Designing a minibinder for a Clonostachys WSC domain-containing protein

The site on this WSC domain-containing protein from Clonostachys mixes acidic and basic side chains with small nonpolar patches of valine, leucine and proline. The chemical problem is to cover the nonpolar surface while leaving nearby charges either paired or in contact with water. All structures and binding outcomes described here come from computer prediction, not measurement.

Target sequence: MKLGPLYVLLFGIGPAACSFSLDVVGGQSSLSPTTSDACRSAFLEPIDCEETLLQLASSGLFMFSEQDPLELTCTETCKAALDKYVQNVKGACIASGDRAMLKDKAVGVPQPPVEVVGEIFRYIFAWGCAKDGKKWCYKKYGYGHPYYAKSDFPCTAVCPVKAMEAAHEYPGSDFLFKTHKLSMQSPWWRNLYADGWKTVLKCRAEGLSSTDDSAAQVAMGSSSVHRS

Starting binder, a helical design of 87 residues: GAEEEMRQKIKDFFKQVAQQKRINKRIIETFIEKNKPEPGEDEKRKEFERKLAELEIFQLFKFIFKVAELLANLIEDLIQIAIEAAQ

Structure prediction before any mutation:
């Protein structure tokens, strides 16, 4: 292994972390002073995911190498840990003062519920860890990720379908697109996902979509949920 | 007050830089662990060294851009704290 002097100087040699707490990303300073101790404790509970999830979450310019080992991030352990984390935060953060993201302290501006931070990570995991066969969708599309910019993809396009399914299923998709402030920012993103979801529904009506939680979709189509 | 809030933001910035260093290191170490060729596999070793160099350069760029982002966020936070303290 050859490491250049600049690389060693910048990165050093130190122990790797196998879990992380949101005190680094959102921090305890990102919670309202009114937030209860029980809620603060749940928010800061370590998440049993590799810290590489944080790089996936922050790769807004899609700067990744084909050699990135997404299998560190995209584990069943991490998926289960994210689900548990969000559930625990929802259960602990029930007081009316339990609020996140105090950067906008203007009077009358609603602060989001604390679990929104975890819901963003659940969405990032669902989206960033999607596969087409053995290939990661995230690596397949590289910089300038085409299914972000397209809503009329072919029904056989596995990765765009999975991206729209993740955006539809996970509420964290609505919050991700407002950098560090956890608020909706752009109708462009909402329109992209709404139009992309229409493409998914069209594909499902023609019997061409990928498999997902199809039992729920079939029940919606054949029982109490109207098709538009 | 304001001074303590600013001090905490600076502390958090350095925690996030250190975290990014650990992430980049973990990625490189994992690539090496999974792809290091056996002794005597010269063609595989050349390809491994090429891929490792590309990964190292890419991780350096990720680090530089992440630190720039974190610094911009820190400056914004410090300005906001100073504005609130002046009120």
């Amino acid at each position: 292994m050859k490491l250049g002097p600049l690389y060693v100087l910048l990165f050093g040699i130190g122990p790797a972390a196998c879990s992380f707490s949101l005190d680094v990303v959102g921090g305890q300073s990102s919670l309202s002073p009114t937030t209860s101790d029980a809620c603060r404790s749940a928010f800061l509970e370590p998440i049993d995911c590799e810290e590489t999830l944080l790089q996936l979450a922050s790769s807004g310019l899609f700067m990744f190498s084909e050699q990135d080992p997404l299998e560190l991030t995209c584990t069943e352990t991490c998926k289960a840990a994210l689900d548990k984390y969000v559930q625990n935060v929802k259960g602990a953060c029930i007081a009316s003062g339990d609020r996140a993201m105090l950067k906008d302290k203007a009077v009358g501006v609603p602060q989001p519920p604390v679990e929104v931070v975890g819901e963003i990570f659940r969405y990032i995991f669902a989206w960033g860890c999607a596969k087409d066969g053995k290939k990661w969708c995230y690596k397949k599309y590289g910089y300038g990720h085409p299914y972000y910019a397209k809503s009329d993809f072919p029904c056989t396009a596995v990765c765009p379908v999975k991206a729209m399914e993740a955006a539809h299923e996970y509420p964290g998709s609505d919050f991700l697109f407002k950098t560090h402030k956890l608020s909706m920012q752009s109708p462009w993103w909402r329109n992209l996902y709404a139009d992309g979801w229409k493409t998914v529904l069209k594909c499902r009506a023609e019997g061409l979509s990928s498999t997902d939680d199809s039992a729920a979709q079939v029940a919606m189509g054949s029982s109490s949920v109207h098709r538009s | 007050g304001a001074e303590e809030e600013m001090r905490q933001k600076i502390k958090d910035f350095f925690k996030q830089v250190a975290q990014q260093k650990r992430i980049n290191k973990r990625i490189i170490e994992t690539f090496i662990e999974k792809n290091k060729p056996e002794p005597g596999e010269d063609e595989k070793r050349k390809e491994f060294e090429r891929k490792l160099a590309e990964l190292e350069i890419f991780q350096l760029f990720k680090f530089i851009f992440k630190v720039a982002e974190l610094l911009a966020n820190l400056i914004e936070d410090l300005i906001q704290i100073a504005i609130e303290a002046a009120q």

Each variant is made from the running best, initially the starting binder, and compared with it.

What happens when the binder's Glu84, in helix 2, changes to Gln?

Prediction: The substitution is computed to be strongly unfavorable. It removes a negative charge from a residue with no lasting target contact, yet the variant has no reliably modelled binding position. The contacts do not explain this.

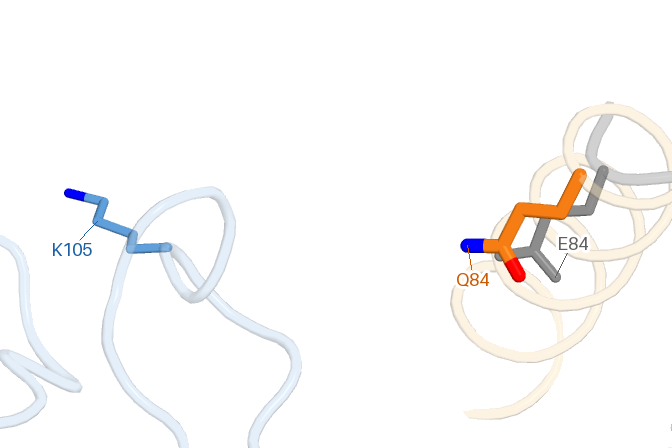
Binder Glu84 to Gln is shown with target Lys105, with the old side chain gray, the new one orange and the target blue. In every panel, a dashed line is a polar contact in that particular model; the text counts only contacts that most of the models share.

What comes of pairing Gln19 to His in helix 1 with Lys62 to Phe in helix 2?

Prediction: Together they are predicted to be very harmful. Gln19 lies against the target's Val24, Glu51 and Leu54 and hydrogen-bonds to Glu51, while Lys62 meets target Gln55 and Met63 and forms a salt bridge with Asp68. The variant cannot be placed with confidence. Phenylalanine cannot keep that salt bridge, but the pair does not show which substitution is responsible.

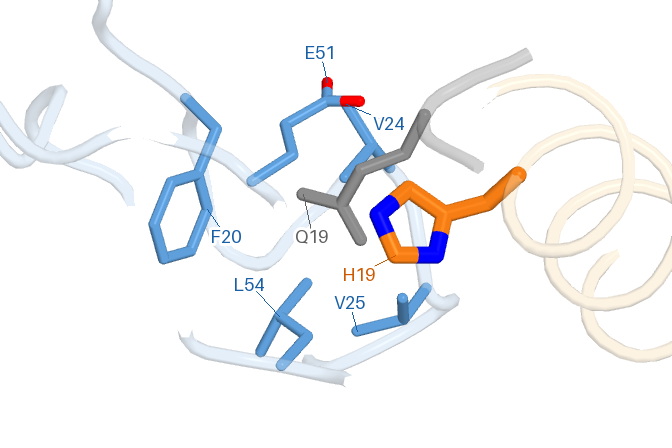
Binder Gln19 to His is shown with target Val24, Val25, Glu51 and Leu54.

How does Leu60 to Tyr, in binder helix 2, fare?

Prediction: It is computed to be unfavorable. Leucine only grazes the target's Leu6 and Leu10, and with tyrosine no clear binding arrangement emerges. A larger, hydroxyl-bearing ring may suit this nonpolar spot poorly, though such light contact is thin evidence.

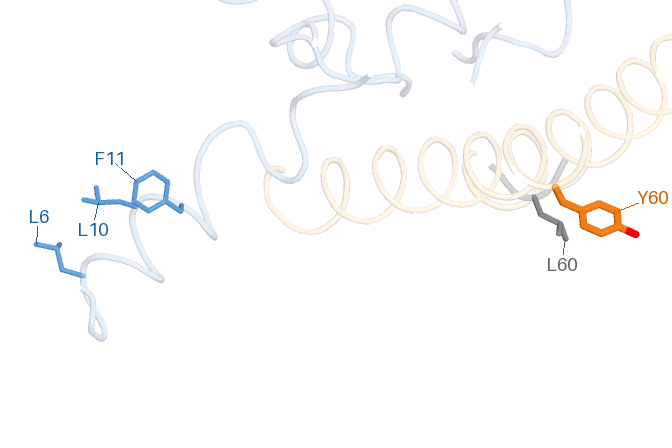
Binder Leu60 to Tyr is shown with target Leu6, Leu10 and Phe11.

What does Arg22 to His do in binder helix 1?

Prediction: A strongly harmful effect is predicted. Arg22 forms a salt bridge with target Glu51, whereas the variant has no dependable placement. Histidine is shorter and mostly neutral, so it probably cannot replace that charge pair.

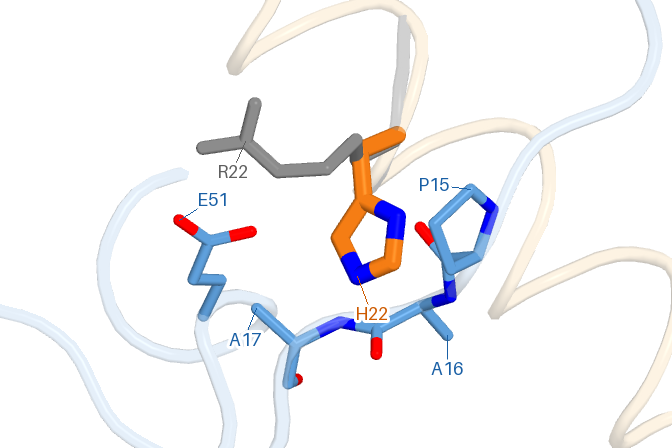
Binder Arg22 to His is shown with target Ala16 and Glu51, the variant overlaid on the earlier design's pose.

And Arg26 to Gln, one turn along the same helix?

Prediction: This is computed to be highly unfavorable. Arg26 rests against the target's Ala16 and Leu72 and pairs with Glu50, and without it the modelled complex is uncertain. Glutamine can hydrogen-bond, but it lacks the reach and positive charge that this glutamate appears to favor.

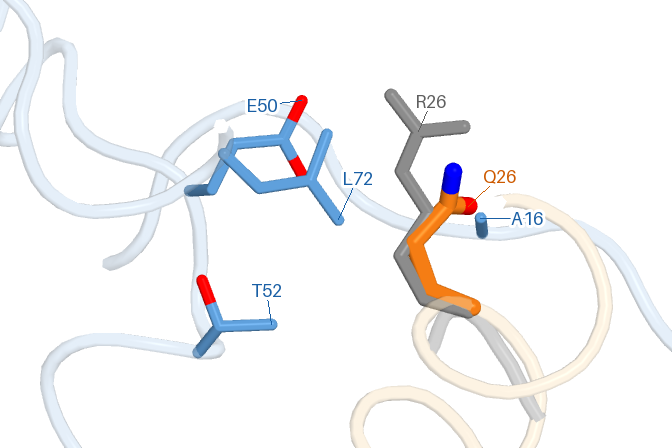
Binder Arg26 to Gln is shown with target Ala16, Glu50 and Leu72, the variant overlaid on the earlier design's pose.

What follows from Glu5 to Ala, near the start of binder helix 1?

Prediction: The substitution is predicted to be very harmful. Glu5 has no persistent partner on the target, yet trimming it to a methyl group leaves the binder without a convincing position. No interface contact accounts for the result.

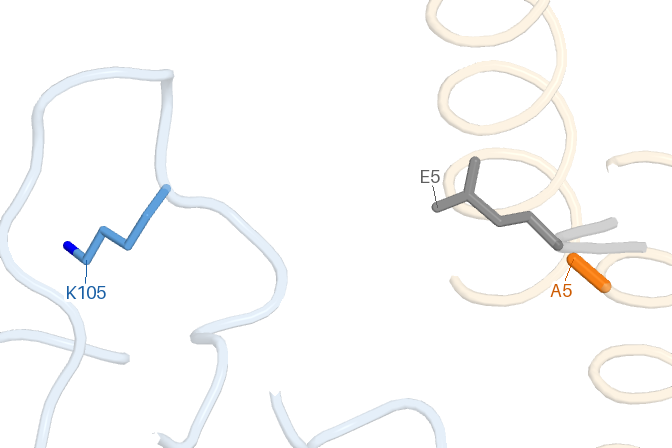
Binder Glu5 to Ala is shown with target Lys105.

What about Thr30 to Tyr in helix 1 together with Phe58 to Ile in helix 2?

Prediction: The pair is computed to be strongly favorable, and both substitutions enter the running best. Tyr30 keeps threonine's contacts with the target's Pro69 and Leu72 and adds packing and a hydrogen bond with Glu71. Ile58 stays against target Phe64 and Ser65 but gives up Met63. Elsewhere, binder Glu76 gains a salt bridge with target Lys103, and binder Gln20 loses its hydrogen bond to target Gln55. The tyrosine ring plausibly covers the nonpolar patch more fully, but neither substitution can be credited alone.

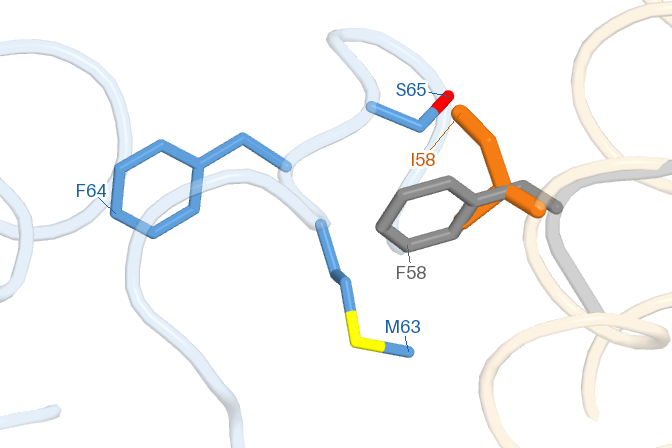
Binder Phe58 to Ile is shown with target Met63, Phe64 and Ser65, the old binder overlaid on the new pose.

What if the binder's new Tyr30 changes to Ser?

Prediction: Serine is predicted to be strongly harmful. It still touches the target's Pro69 and Leu72 but no longer reaches Glu71, and binder Lys62 loses contact with target Gln55. A hydroxyl on a short side chain seems a poor replacement for tyrosine's length and broad ring.

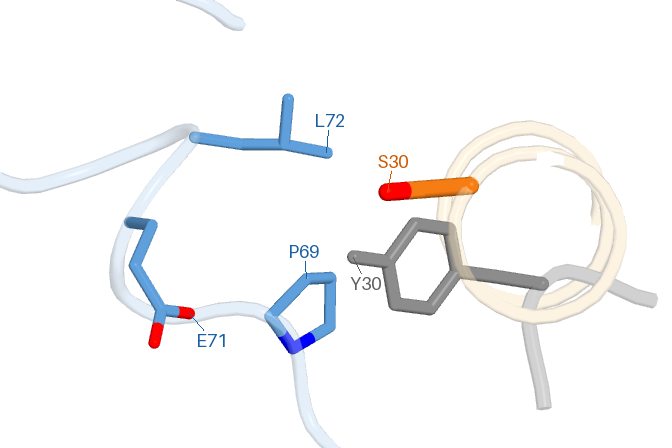
Binder Tyr30 to Ser is shown with target Pro69, Glu71 and Leu72.

How does the binder respond to Ile23 to Leu in helix 1 plus Lys51 to Ala in helix 2?

Prediction: The combination is computed to be very unfavorable. Ile23 sits against the target's Glu51, Thr52, Leu54 and Gln55, of which leucine retains only Glu51 and Leu54. Alanine drops the lysine's contact with target Gln67. Binder Arg26, Ile27 and Lys62 also lose packing, although Lys25 and Lys66 gain contacts. Isoleucine's branch near the backbone may fit better here, but the loss of the lysine could also be responsible.

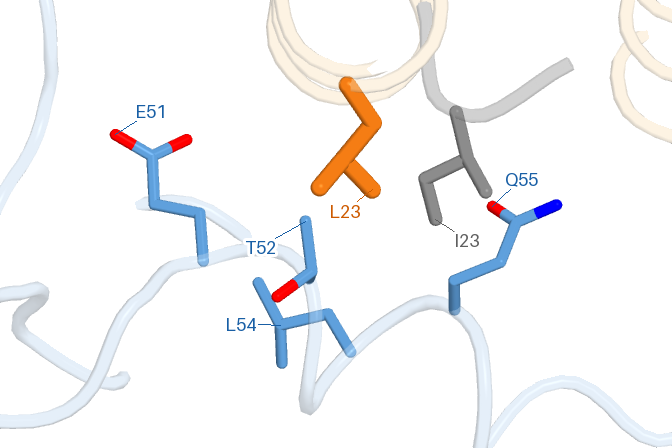
Binder Ile23 to Leu is shown with target Glu51, Thr52, Leu54 and Gln55.

What does Gln19 to His do on its own in binder helix 1?

Prediction: It is predicted to be helpful and joins the running best. Histidine keeps the hydrogen bond to target Glu51 and the contact with Leu54, and now lies against Val25 and Glu51 instead of Val24. Its ring may suit this mixed surface by offering both a flat face and polar nitrogens.

The binder also shifts, so that its Lys15 hydrogen-bonds to the backbone of target Asp23 and its Gln20 regains target Gln55. In exchange, binder Ile23 and Ile27 lose some packing, and Tyr30 loses its hydrogen bond to target Glu71. The result casts suspicion on Lys62 to Phe in the earlier pair, although that variant had a different parent.

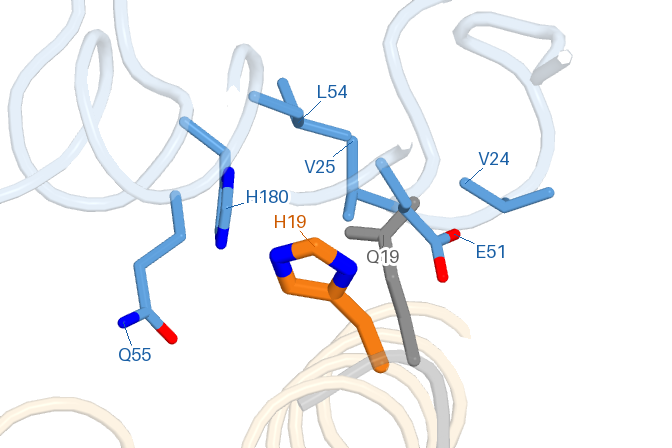
Binder Gln19 to His is shown with target Val24, Val25, Glu51 and Leu54.

What is the effect of Gln20 to Glu, next along the helix?

Prediction: The effect is computed to be strongly unfavorable. Gln20 hydrogen-bonds to target Gln55, whereas glutamate only brushes Gln55 and His180. Binder Lys15 loses its bonds to target Asp23, and binder Asp12 leaves target Gly26, despite some added packing elsewhere. Replacing a hydrogen-bond donor with a negative charge near an acidic surface is a likely cause.

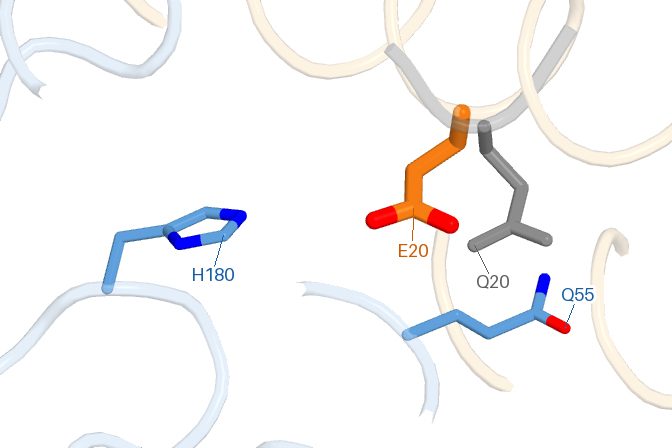
Binder Gln20 to Glu is shown with target Gln55 and His180.

How does Lys34 to Trp, late in binder helix 1, turn out?

Prediction: Tryptophan is predicted to be very harmful. In the running best, Lys34 makes only glancing contact with target Glu71, and the variant cannot be positioned reliably. Lost charge attraction or added bulk might matter, but so faint a contact settles little.

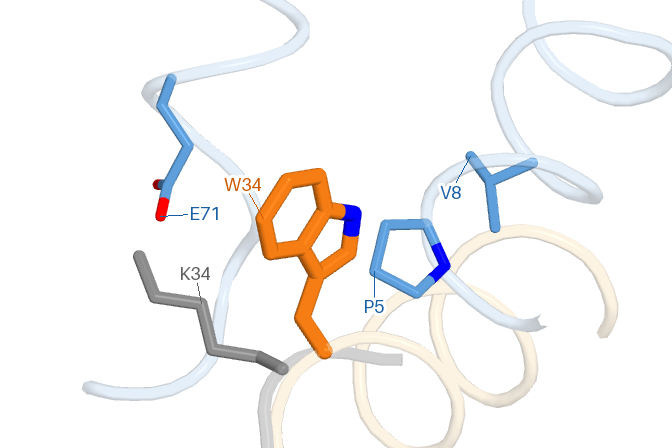
Binder Lys34 to Trp is shown with target Pro5, Val8 and Glu71.

What happens with Ile27 to Val in binder helix 1?

Prediction: This substitution is computed to be unfavorable. Both side chains rest on target Pro69, so the contacts give no clear explanation. Valine is one carbon smaller and may cover the proline less well.

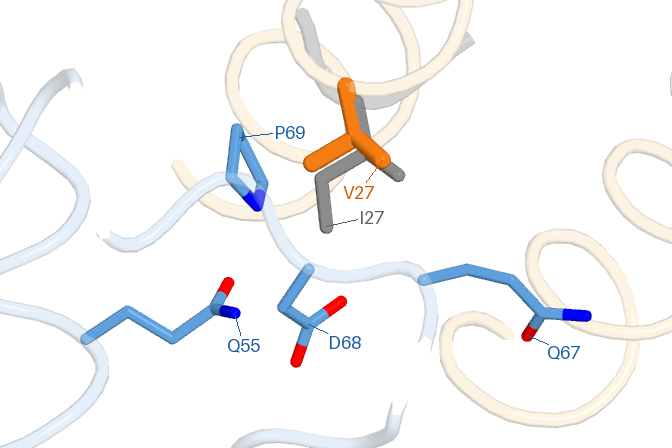
Binder Ile27 to Val is shown with target Gln55, Gln67, Asp68 and Pro69.

What results from Leu70 to Met with Asp77 to Glu, both in binder helix 2?

Prediction: The two together are predicted to be strongly harmful. Leu70 skims the target's Thr179 and His180, while methionine holds no regular contact. Glu77 keeps aspartate's salt bridge with target Lys181 and adds packing against it, and binder Lys62 gains contact with target Phe62. These modest differences neither explain the large effect nor assign it to one substitution.

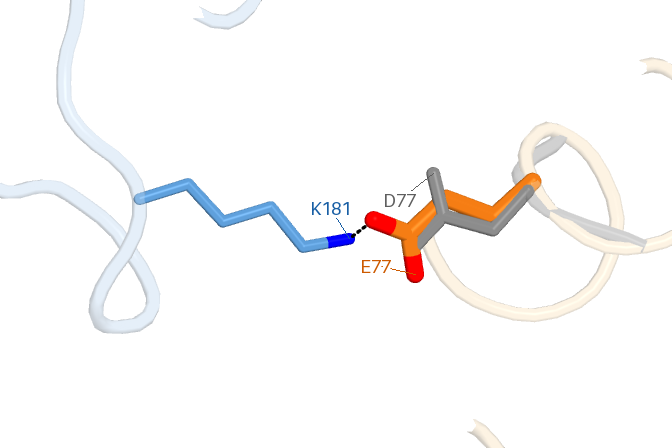
Binder Asp77 to Glu is shown with target Lys181, the old binder overlaid on the new pose.

What does Tyr30 to Asn do in binder helix 1?

Prediction: Asparagine is computed to be highly unfavorable. Tyr30 lies on the target's Pro69 and Leu72, whereas asparagine keeps Leu72, loses Pro69 and hydrogen-bonds to Glu71. Binder Asp12 also gains a hydrogen bond to target Ser29. Taken with the serine variant, this suggests that the ring's broad packing matters more than a bond to Glu71.

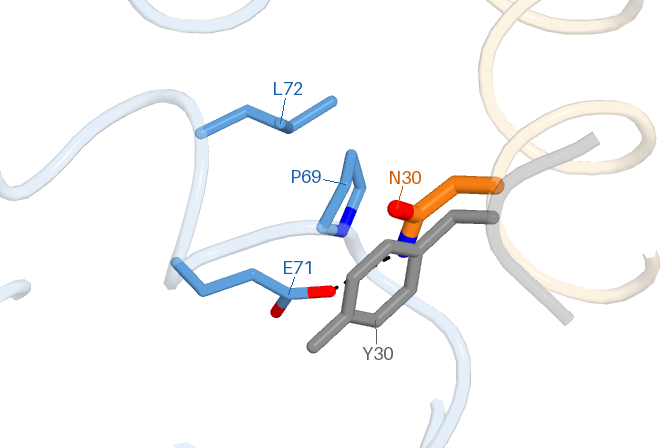
Binder Tyr30 to Asn is shown with target Pro69, Glu71 and Leu72.

Which design is best overall?

The best carries Gln19 to His, Thr30 to Tyr and Phe58 to Ile. Together these are computed to be strongly favorable relative to the start, and the interface is modelled with confidence.

Final sequence: GAEEEMRQKIKDFFKQVAHQKRINKRIIEYFIEKNKPEPGEDEKRKEFERKLAELEIIQLFKFIFKVAELLANLIEDLIQIAIEAAQ

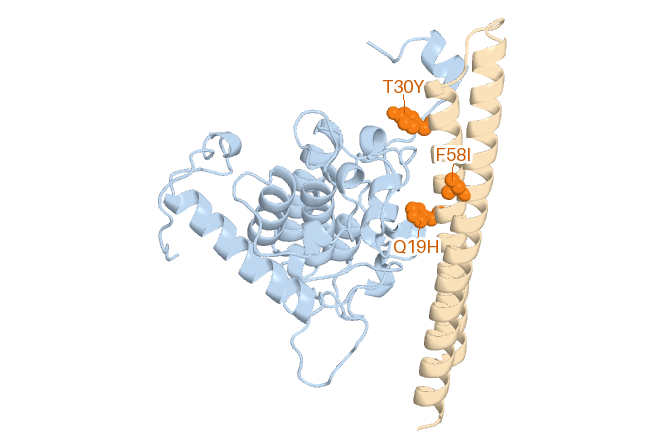
The final complex is shown with the target pale blue, the binder pale orange and the side chains that differ from the start as orange spheres.

What does this target want from a binder?

The predictions favor an interface carried mainly by binder helix 1. Long, positive Arg22 and Arg26 pair with the target's Glu51 and Glu50, and binder Lys15 pairs with target Asp23. Histidine at binder position 19 combines packing with a hydrogen bond to target Glu51, and a neutral amide at 20 suits target Gln55. Isoleucine is favored at 27 and, less certainly, at 23, with a large aromatic ring at 30 over the target's Pro69 and Leu72. Helix 2 adds Leu55 against target Gln67, Glu69 and Asn73 at target Thr179, and Asp77 opposite target Lys181. The separate contribution of binder Ile58 is unknown.

The predictions argue against replacing those arginines with shorter neutral residues, putting an acid at 20, shrinking 27 or 30, or adding aromatic bulk at 34 or 60. They also favor keeping binder Glu5 and Glu84, so a residue without a lasting target contact is not necessarily free to change.